# Tuning a minibinder against a bacterial acyltransferase

The target was a bacterial acyltransferase, or possibly one domain of it. The site of interest comprised the short strands and loops near its N-terminus, with nearby residues that included its C-terminal tail.

Target sequence: MEFINPSNISIGDNVVINKKVLLDGRGGKLVIGNNVDIAQEVNIWTLEHDVNDNMHKEKPGDVIIEDFVWIASRVTILPGVKIGKGAVVACGAVVTKDVPSLSIVGGIPARIIGYRKNNLSYKLDYSPWFQ

Starting minibinder, 87 residues: MEKRIKKKPIKSKDAKFILYADDEEDGKDGTYSLFNLKTGEIVIPNVKSLEELLKKAKEYLKKNPKDKSKLIVIAYNGSNIIVSNLQ

Structure prediction before any mutation:
Amino acid sequence: MEFINPSNISIGDNVVINKKVLLDGRGGKLVIGNNVDIAQEVNIWTLEHDVNDNMHKEKPGDVIIEDFVWIASRVTILPGVKIGKGAVVACGAVVTKDVPSLSIVGGIPARIIGYRKNNLSYKLDYSPWFQ
Amino acid sequence: MEKRIKKKPIKSKDAKFILYADDEEDGKDGTYSLFNLKTGEIVIPNVKSLEELLKKAKEYLKKNPKDKSKLIVIAYNGSNIIVSNLQ
């Protein structure tokens, strides 16, 4: 797991993060809510470069991952994206735009492929040490 | 990353890049670490008991009360890293 500029990163309660995840706080705030599940090899970027600038200048953006979001393996989140409460991001997706609450998105670029049927009343507690 | 395993963060004028330990061997079941998001440092490494970690964390917070909102508990459970804020 890798933190880049962690002073701009905040993480809520009951967050599960698998191996080889990158959390980037260089370009802006990365805010992760409660009961968030982040699978392996996910990259969350707050900094990219402007393709419309001839000098490829930095293009920063905050990222907000709301409560009960599930991000599957090998997803890439680009700067400036908000992932709404309870949304699911399918394996291998590249998220370039905001994701609505309770939606399921997938693909490159990510698009809505369905909706989650869940009342979000669970607590994400995988630790046997608290049970 | 050959230089990713240090107890102190890499400090520079641009302080945007902090290399931290990416050691899967430290992720063995039954160990806990306290990580400071503000400094990018593991301030309490690889304690075998959550009870012991919480005792040490309370002592740390008495000396460093401003860090409360920046401390996370990292629990290693196989390939998973379980993250929780310190209450």

All structures and binding changes described here were computed, not observed in experiments. Each candidate was made from the best design so far, called the template, and compared with it. The starting design had no reliable modelled position on the target.

## Candidate 1: L37I, N77K

L37I changed a binder loop and N77K changed strand 5, and neither original residue had definable contacts. It would seem that the pair left predicted affinity higher, and this candidate became the template. Ile37 rested against the target's Phe3, while Lys77 hydrogen-bonded to the backbone of the target's Tyr126. Either contact may have helped settle the binder.

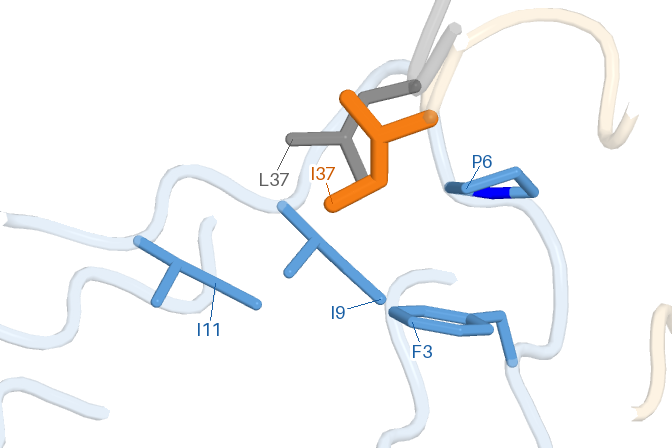
L37I near target Phe3, Pro6, Ile9 and Ile11, with the old side chain gray, the new one orange and target residues blue. Dashes in these pictures mark polar contacts in a single prediction; the text counts only contacts that most of the models share.

## Candidate 2: I37L, S84N

I37L restored leucine beside target Phe3, and S84N replaced a strand 6 serine lying against target Trp129. With these mutations, predicted binding improved, and both were carried forward.

The binder shifted. Leu37 touched target Phe3 and Pro6 and made a backbone hydrogen bond with Ser7, while Asn84 bonded to the backbone of target Asn14. The backbone bond with target Asn5 passed from binder Ala15 to Lys16, which lost its salt bridge to target Glu2. Better anchoring at either mutated position could explain the gain.

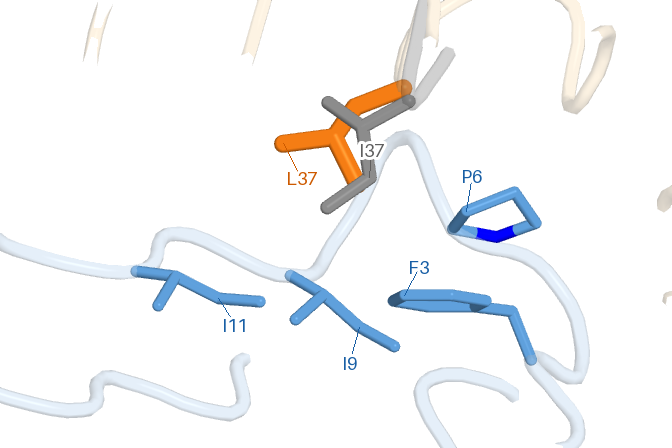
I37L beside target Phe3, Pro6, Ile9 and Ile11.

## Candidate 3: Y20W, L37V, I81L, V83R

Binder Tyr20, in strand 2, touched target Met1, and Leu37 covered target Phe3 and Pro6. In strand 6, Ile81 met target Met1 and Ile17, Val83 met Ile11, and both paired with the target's backbone. Following these mutations, predicted binding was greatly reduced, and no dependable pose remained. Arginine in a hydrophobic position was a plausible cause, though the four changes could not be separated.

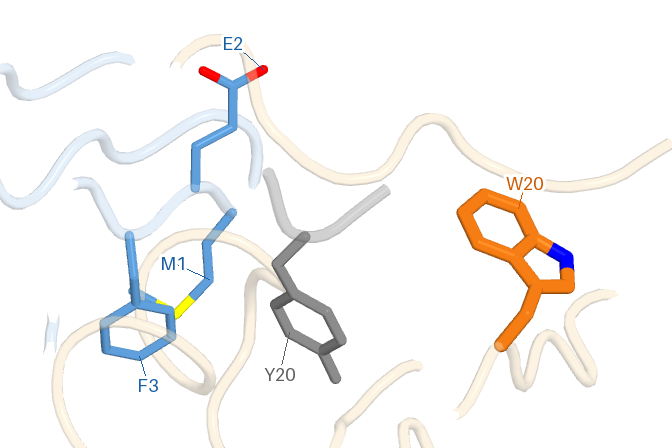
Y20W laid onto the template's pose, near target Met1, Glu2 and Phe3.

## Candidate 4: Y20F, N80L

Y20F removed the hydroxyl from the ring beside target Met1. N80L replaced a strand 6 asparagine lying against target Val16 and Asn18. It would seem that together they left predicted affinity far lower. The binder could not be placed reliably, perhaps because one of the lost polar groups mattered or because leucine fitted poorly.

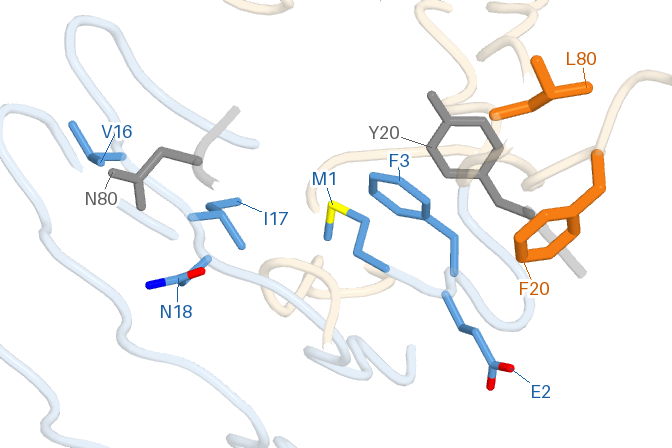
Y20F and N80L laid onto the template's pose, near target Met1 to Phe3 and Val16 to Asn18.

## Candidate 5: F35R

Binder Phe35, in strand 3, leaned on the target's Phe3. With F35R, predicted binding weakened sharply and the pose became uncertain. This single mutation suggested that the position needed a nonpolar side chain, since a flexible, charged arginine is a poor substitute where two aromatic rings meet.

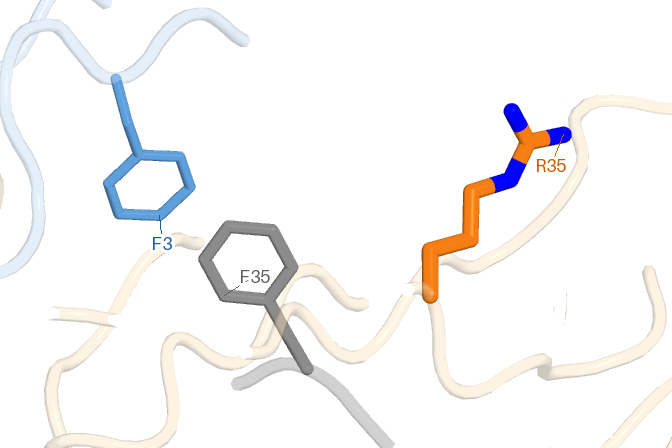
F35R laid onto the template's pose, beside target Phe3.

## Candidate 6: L50E, K70M

Binder Leu50, in helix 1, touched target Trp129, and Lys70, in helix 2, hydrogen-bonded to the backbone of target Ser7. Following L50E and K70M, modelled binding was much reduced, with no trustworthy pose. Glutamate brought charge to a hydrophobic contact and methionine lacked lysine's hydrogen-bond donor, so either could have been responsible.

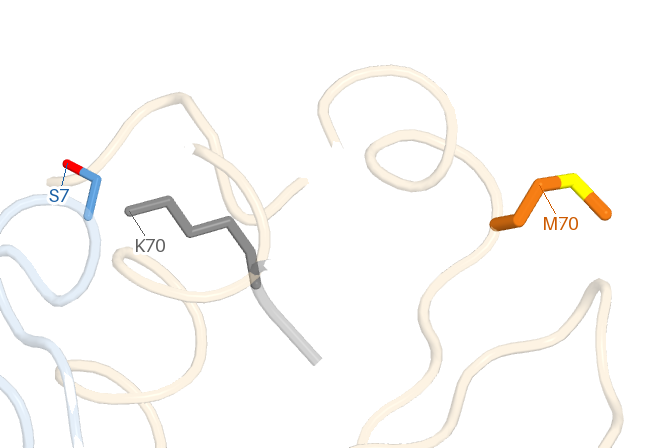
K70M laid onto the template's pose, near target Ser7.

## Candidate 7: K16L, N80H

Binder Lys16, in strand 2, bonded through its backbone to target Asn5, while Asn80 sat against target Val16 and Asn18. It would seem that K16L with N80H left expected affinity far lower. No convincing pose emerged. Leucine could in principle have kept the backbone bonds, so the histidine ring was a reasonable but unproven suspect.

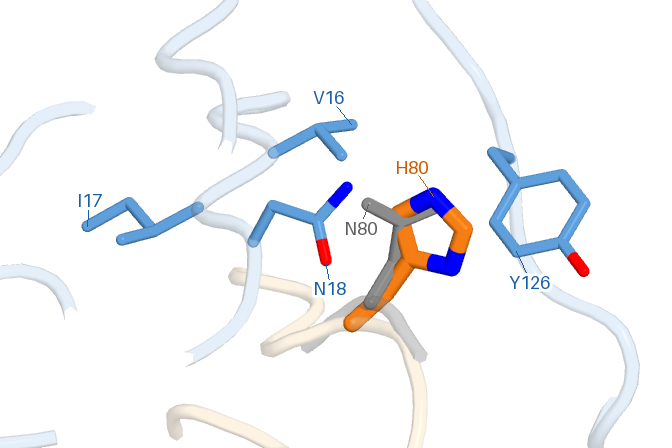
N80H near target Val16, Ile17, Asn18 and Tyr126.

## Candidate 8: L19R, L37S, L50Q, V83R

Binder Leu19, in strand 2, only grazed target Glu2. Leu37 contacted target Phe3 and Pro6, Leu50 contacted Trp129, and Val83 contacted Ile11. With all four made polar or charged, predicted binding weakened greatly and the binder had no settled position. Removing so much nonpolar surface probably undermined the interface, and possibly the binder's fold.

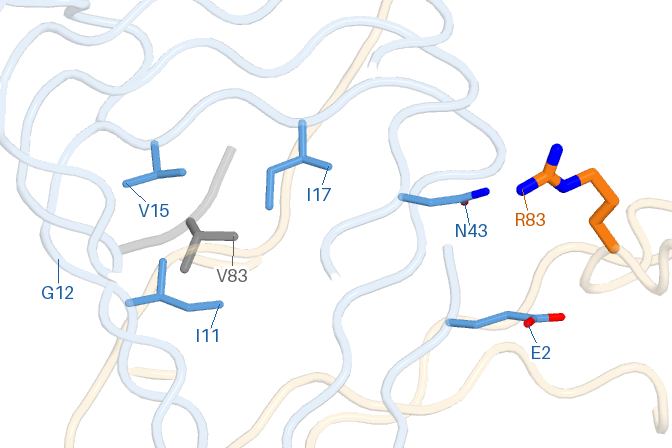
V83R laid onto the template's pose, near target residues including Ile11, Val15 and Ile17.

## Candidate 9: L37V, N80M

L37V shortened the side chain over target Phe3 and Pro6, and N80M lengthened the one beside target Val16 and Asn18. Following this pair, computed binding was strongly reduced, leaving no reliable pose. Valine may have reached too little of its patch, or methionine may have been too long for its place.

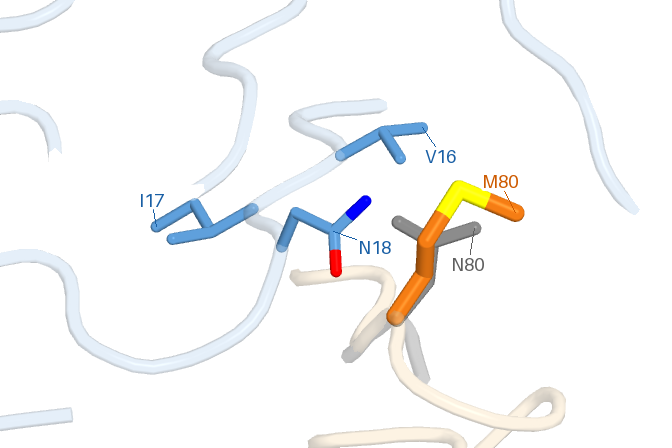
N80M beside target Val16, Ile17 and Asn18.

## Candidate 10: N85R

Binder Asn85, in strand 6, hydrogen-bonded to target Asp13 and to the backbone of Ile11 and Gly12. It would seem that N85R left predicted affinity higher, and it joined the template.

Arg85 lay against target Gly12, kept its backbone bond to Asp13 and formed a salt bridge with that aspartate. The charge pairing probably outweighed the lost neutral bonds. Strand 2 also rearranged: binder Phe17 and Leu19 paired with the backbone of target Phe3 and Met1, while Lys16 released target Asn5.

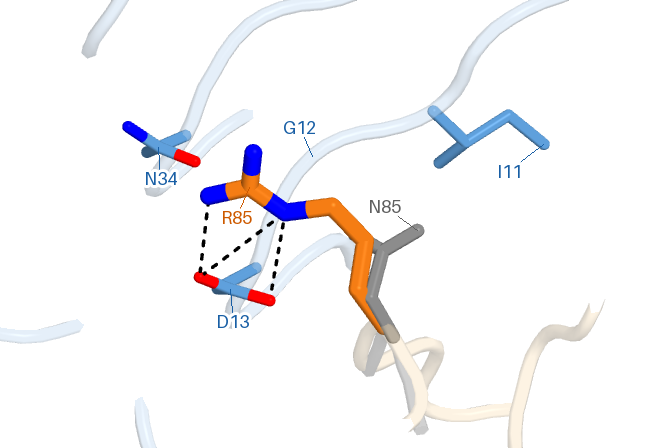
N85R near target Ile11, Gly12, Asp13 and Asn34.

## Candidate 11: K16V, Q87K

Binder Lys16 now just brushed target Glu2 and Phe3, and the C-terminal Gln87 made only faint contact with target Asp13. With K16V and Q87K, predicted binding weakened drastically, and the pose could no longer be trusted. Such light contacts did not explain so large a change.

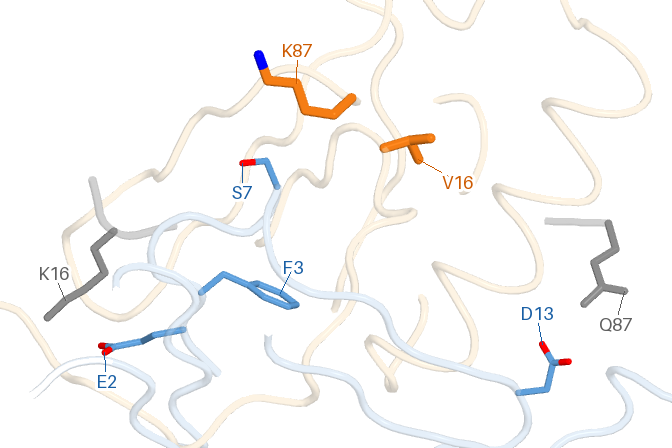
K16V and Q87K laid onto the template's pose, near target Glu2, Phe3, Ser7 and Asp13.

## Candidate 12: N80Q

Binder Asn80 rested against target Val16, and N80Q extended it by one methylene group. Following this mutation, predicted binding was greatly reduced. Gln80 merely skimmed target Val16, Ile17 and Asn18. Because the amide was retained and nothing else was mutated, side-chain length seemed to matter here.

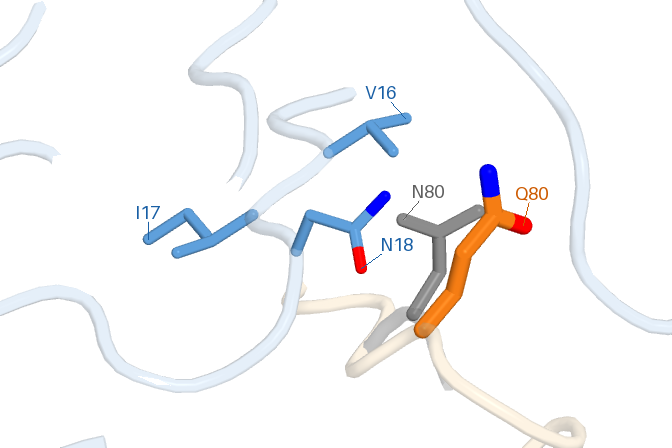
N80Q beside target Val16, Ile17 and Asn18.

## Candidate 13: A15G, N80Q

Binder Ala15, in strand 2, lightly touched target Phe3, Ile4 and Asn5, and Asn80 met target Val16. It would seem that A15G with N80Q left modelled affinity far lower.

Gly15 grazed only target Asn5, and Gln80 grazed Ile17 and Asn18. The binder moved, gaining contacts with target Pro6 and Pro128 but losing the backbone pairing of its Phe17 and Leu19. Since N80Q had been costly alone, glycine could not be blamed.

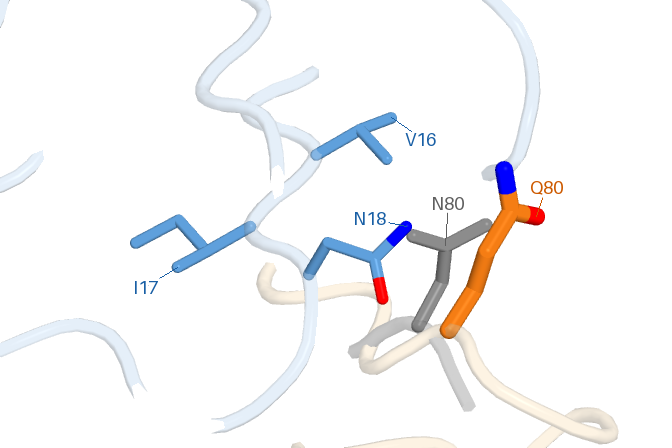
N80Q with target Val16, Ile17 and Asn18.

## Candidate 14: I5V

Binder Ile5 lay in a loop and had no lasting contact with the target. With I5V, computed binding weakened sharply. Val5 had no steady contact either, although the pose shifted and binder Ser79 gained a backbone bond with target Lys19. The contacts left this result unexplained.

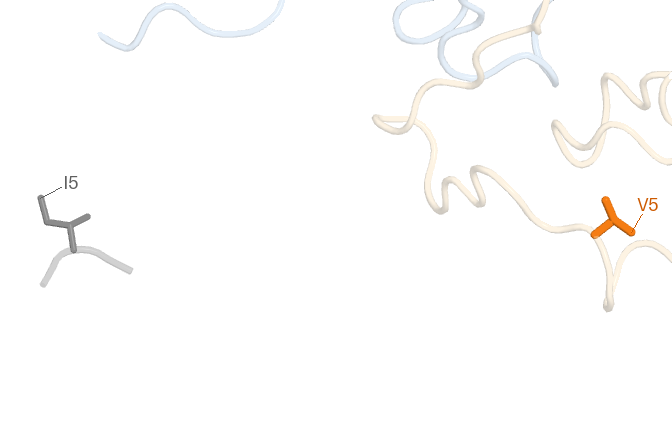
I5V with the old binder laid onto the new pose and no target residue close enough to draw.

## Candidate 15: L19Q

Binder Leu19 paired with the backbone of target Met1 and nestled against Met1 and Phe3. Following L19Q, predicted binding was much reduced. Gln19 made no persistent contact, and as the binder shifted, its Phe17 lost target Phe3 and Pro6 and its Ser79 lost target Asn18. A nonpolar side chain probably helped hold strand 2 against this hydrophobic segment.

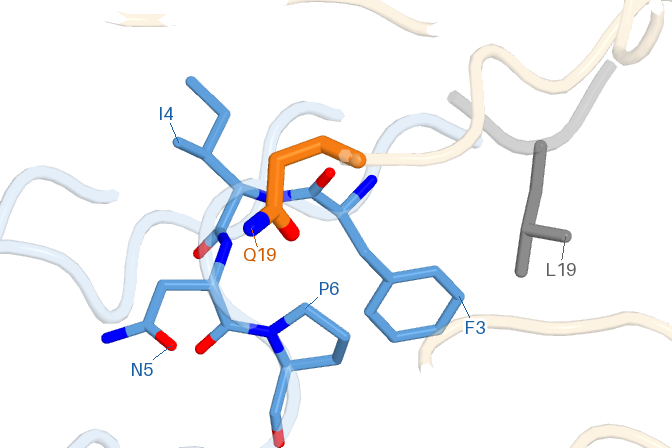
L19Q with the old binder laid onto the new pose, near target Phe3, Ile4, Asn5 and Pro6.

## Candidate 16: I18T, N80Q

Binder Ile18, in strand 2, lay against target Glu2, and Asn80 against target Val16. It would seem that I18T with N80Q left predicted affinity far lower. Thr18 still touched target Glu2, Gln80 contacted Val16 and Asn18, and binder Ser79 gained a backbone bond with target Lys19. These contacts did not account for the drop, but it matched the other glutamine variants at position 80.

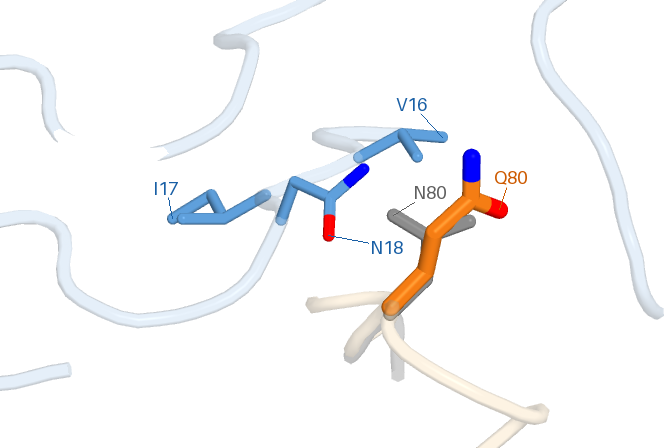
N80Q alongside target Val16, Ile17 and Asn18.

## Candidate 17: I81L, N84S

Binder Ile81 touched target Met1 and Ile17 and paired with the latter's backbone. Asn84 bonded to the backbone of target Asn14 and lay against Trp129 and Phe130. With I81L and N84S, expected binding weakened greatly, and no credible pose was found. Leucine favors strands less than isoleucine does, and serine may have been too short to bond with target Asn14.

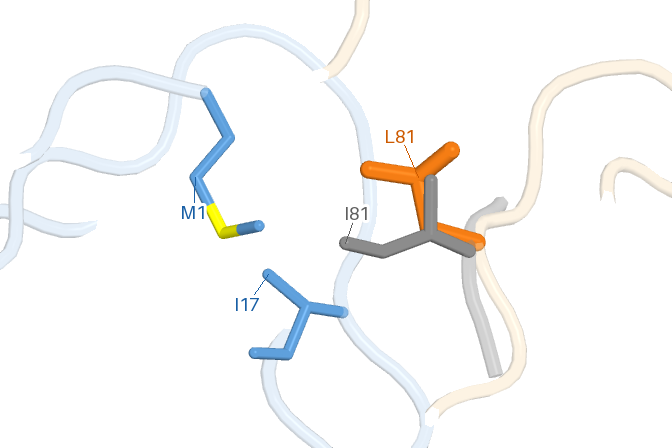
I81L beside target Met1 and Ile17.

## Candidate 18: K16N, K77Y, N84I, R85N

Binder Lys16 grazed target Glu2 and Phe3. Lys77 and Asn84 bonded to the backbone of target Tyr126 and Asn14, respectively, and Arg85 formed the salt bridge with Asp13. Following these mutations, predicted binding was severely reduced, and the binder's position became uncertain. Losing several polar anchors at once was the likely reason.

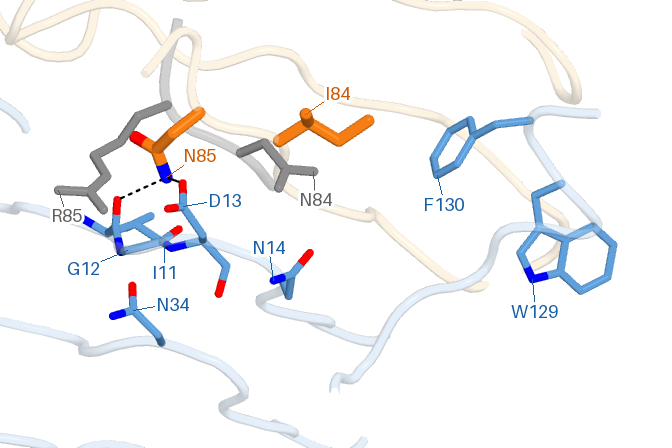
R85N and N84I near target residues including Asp13, Asn14, Trp129 and Phe130.

## Candidate 19: A15G, D23V, I74L, Q87K

Binder Ala15 brushed target Phe3 to Asn5, and Gln87 brushed target Asp13. Neither Asp23, in a loop, nor Ile74, in strand 5, had a steady contact. It would seem that these mutations left predicted affinity far higher, and all four were kept.

Val23 paired with the backbone of target Met1 and pressed against Met1 and Phe3. Leu74 lightly touched target Met1, Lys87 grazed Phe130, and Gly15 had no regular partner. Strand 2 slid along the target, so that binder Leu19 bonded with target Asn5 instead of Met1, Phe17 lost its pairing with target Phe3, and Ile18 met target Arg26.

Replacing a charged aspartate with a strand-favoring valine plausibly supported this new alignment, although no candidate isolated it. A15G and Q87K had each appeared in a much poorer candidate, a reminder that a combination's result is no verdict on each member.

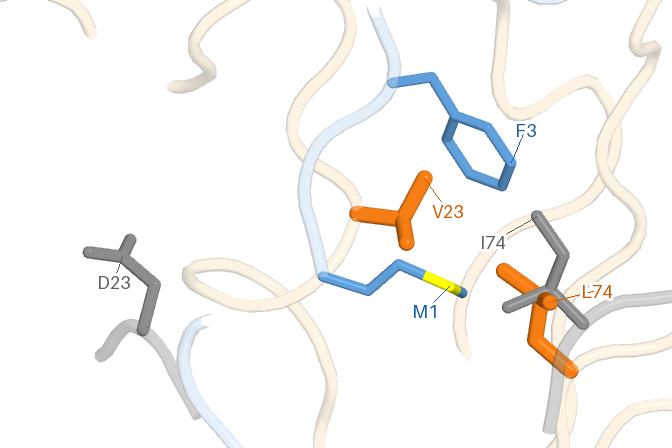
D23V and I74L with the old binder laid onto the new pose, near target Met1 and Phe3.

## The resulting design

Candidate 19 was the best overall, with a confidently modelled interface and far better predicted binding than the start. It carried A15G, D23V, I74L, N77K, S84N, R85 in place of asparagine, and Q87K.

Final sequence: MEKRIKKKPIKSKDGKFILYADVEEDGKDGTYSLFNLKTGEIVIPNVKSLEELLKKAKEYLKKNPKDKSKLIVLAYKGSNIIVNRLK

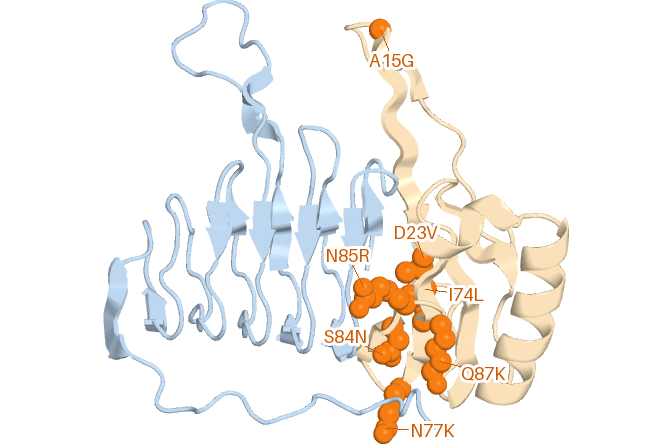
The final complex, with the target pale blue, the binder pale orange and side chains that differ from the start as orange spheres.

## What this target wants from a binder

The predictions favored backbone pairing along two stretches of the target. Binder Leu19, Ala21 and Val23 paired with target Asn5, Phe3 and Met1, while binder Ile81 and Val83 paired with target Ile17, Val15 and Asn14.

They also favored nonpolar side chains around those strands. Binder Leu19, Val23, Phe35 and Leu37 covered the patch formed by target Met1, Phe3 and Pro6. Binder Tyr20 met target Ile4, Ile81 met Met1, and Val83 met Ile11. At the target's tail, binder Leu50, Leu54 and Val73 gathered around Trp129, and Ile82 lay against Tyr126.

The preferred polar residues had specific partners: binder Arg85 with target Asp13, Lys7 with Glu2, and Asn84 and Lys77 with the backbone of Asn14 and Tyr126. Binder Asp14 remained near the like-charged target Glu58, an untested possible weakness.

The predictions argued against putting polar or charged side chains in the hydrophobic contacts, most directly at binder positions 19 and 35. They also disfavored enlarging binder Asn80, since every candidate that did so fared far worse, although only glutamine was tested alone.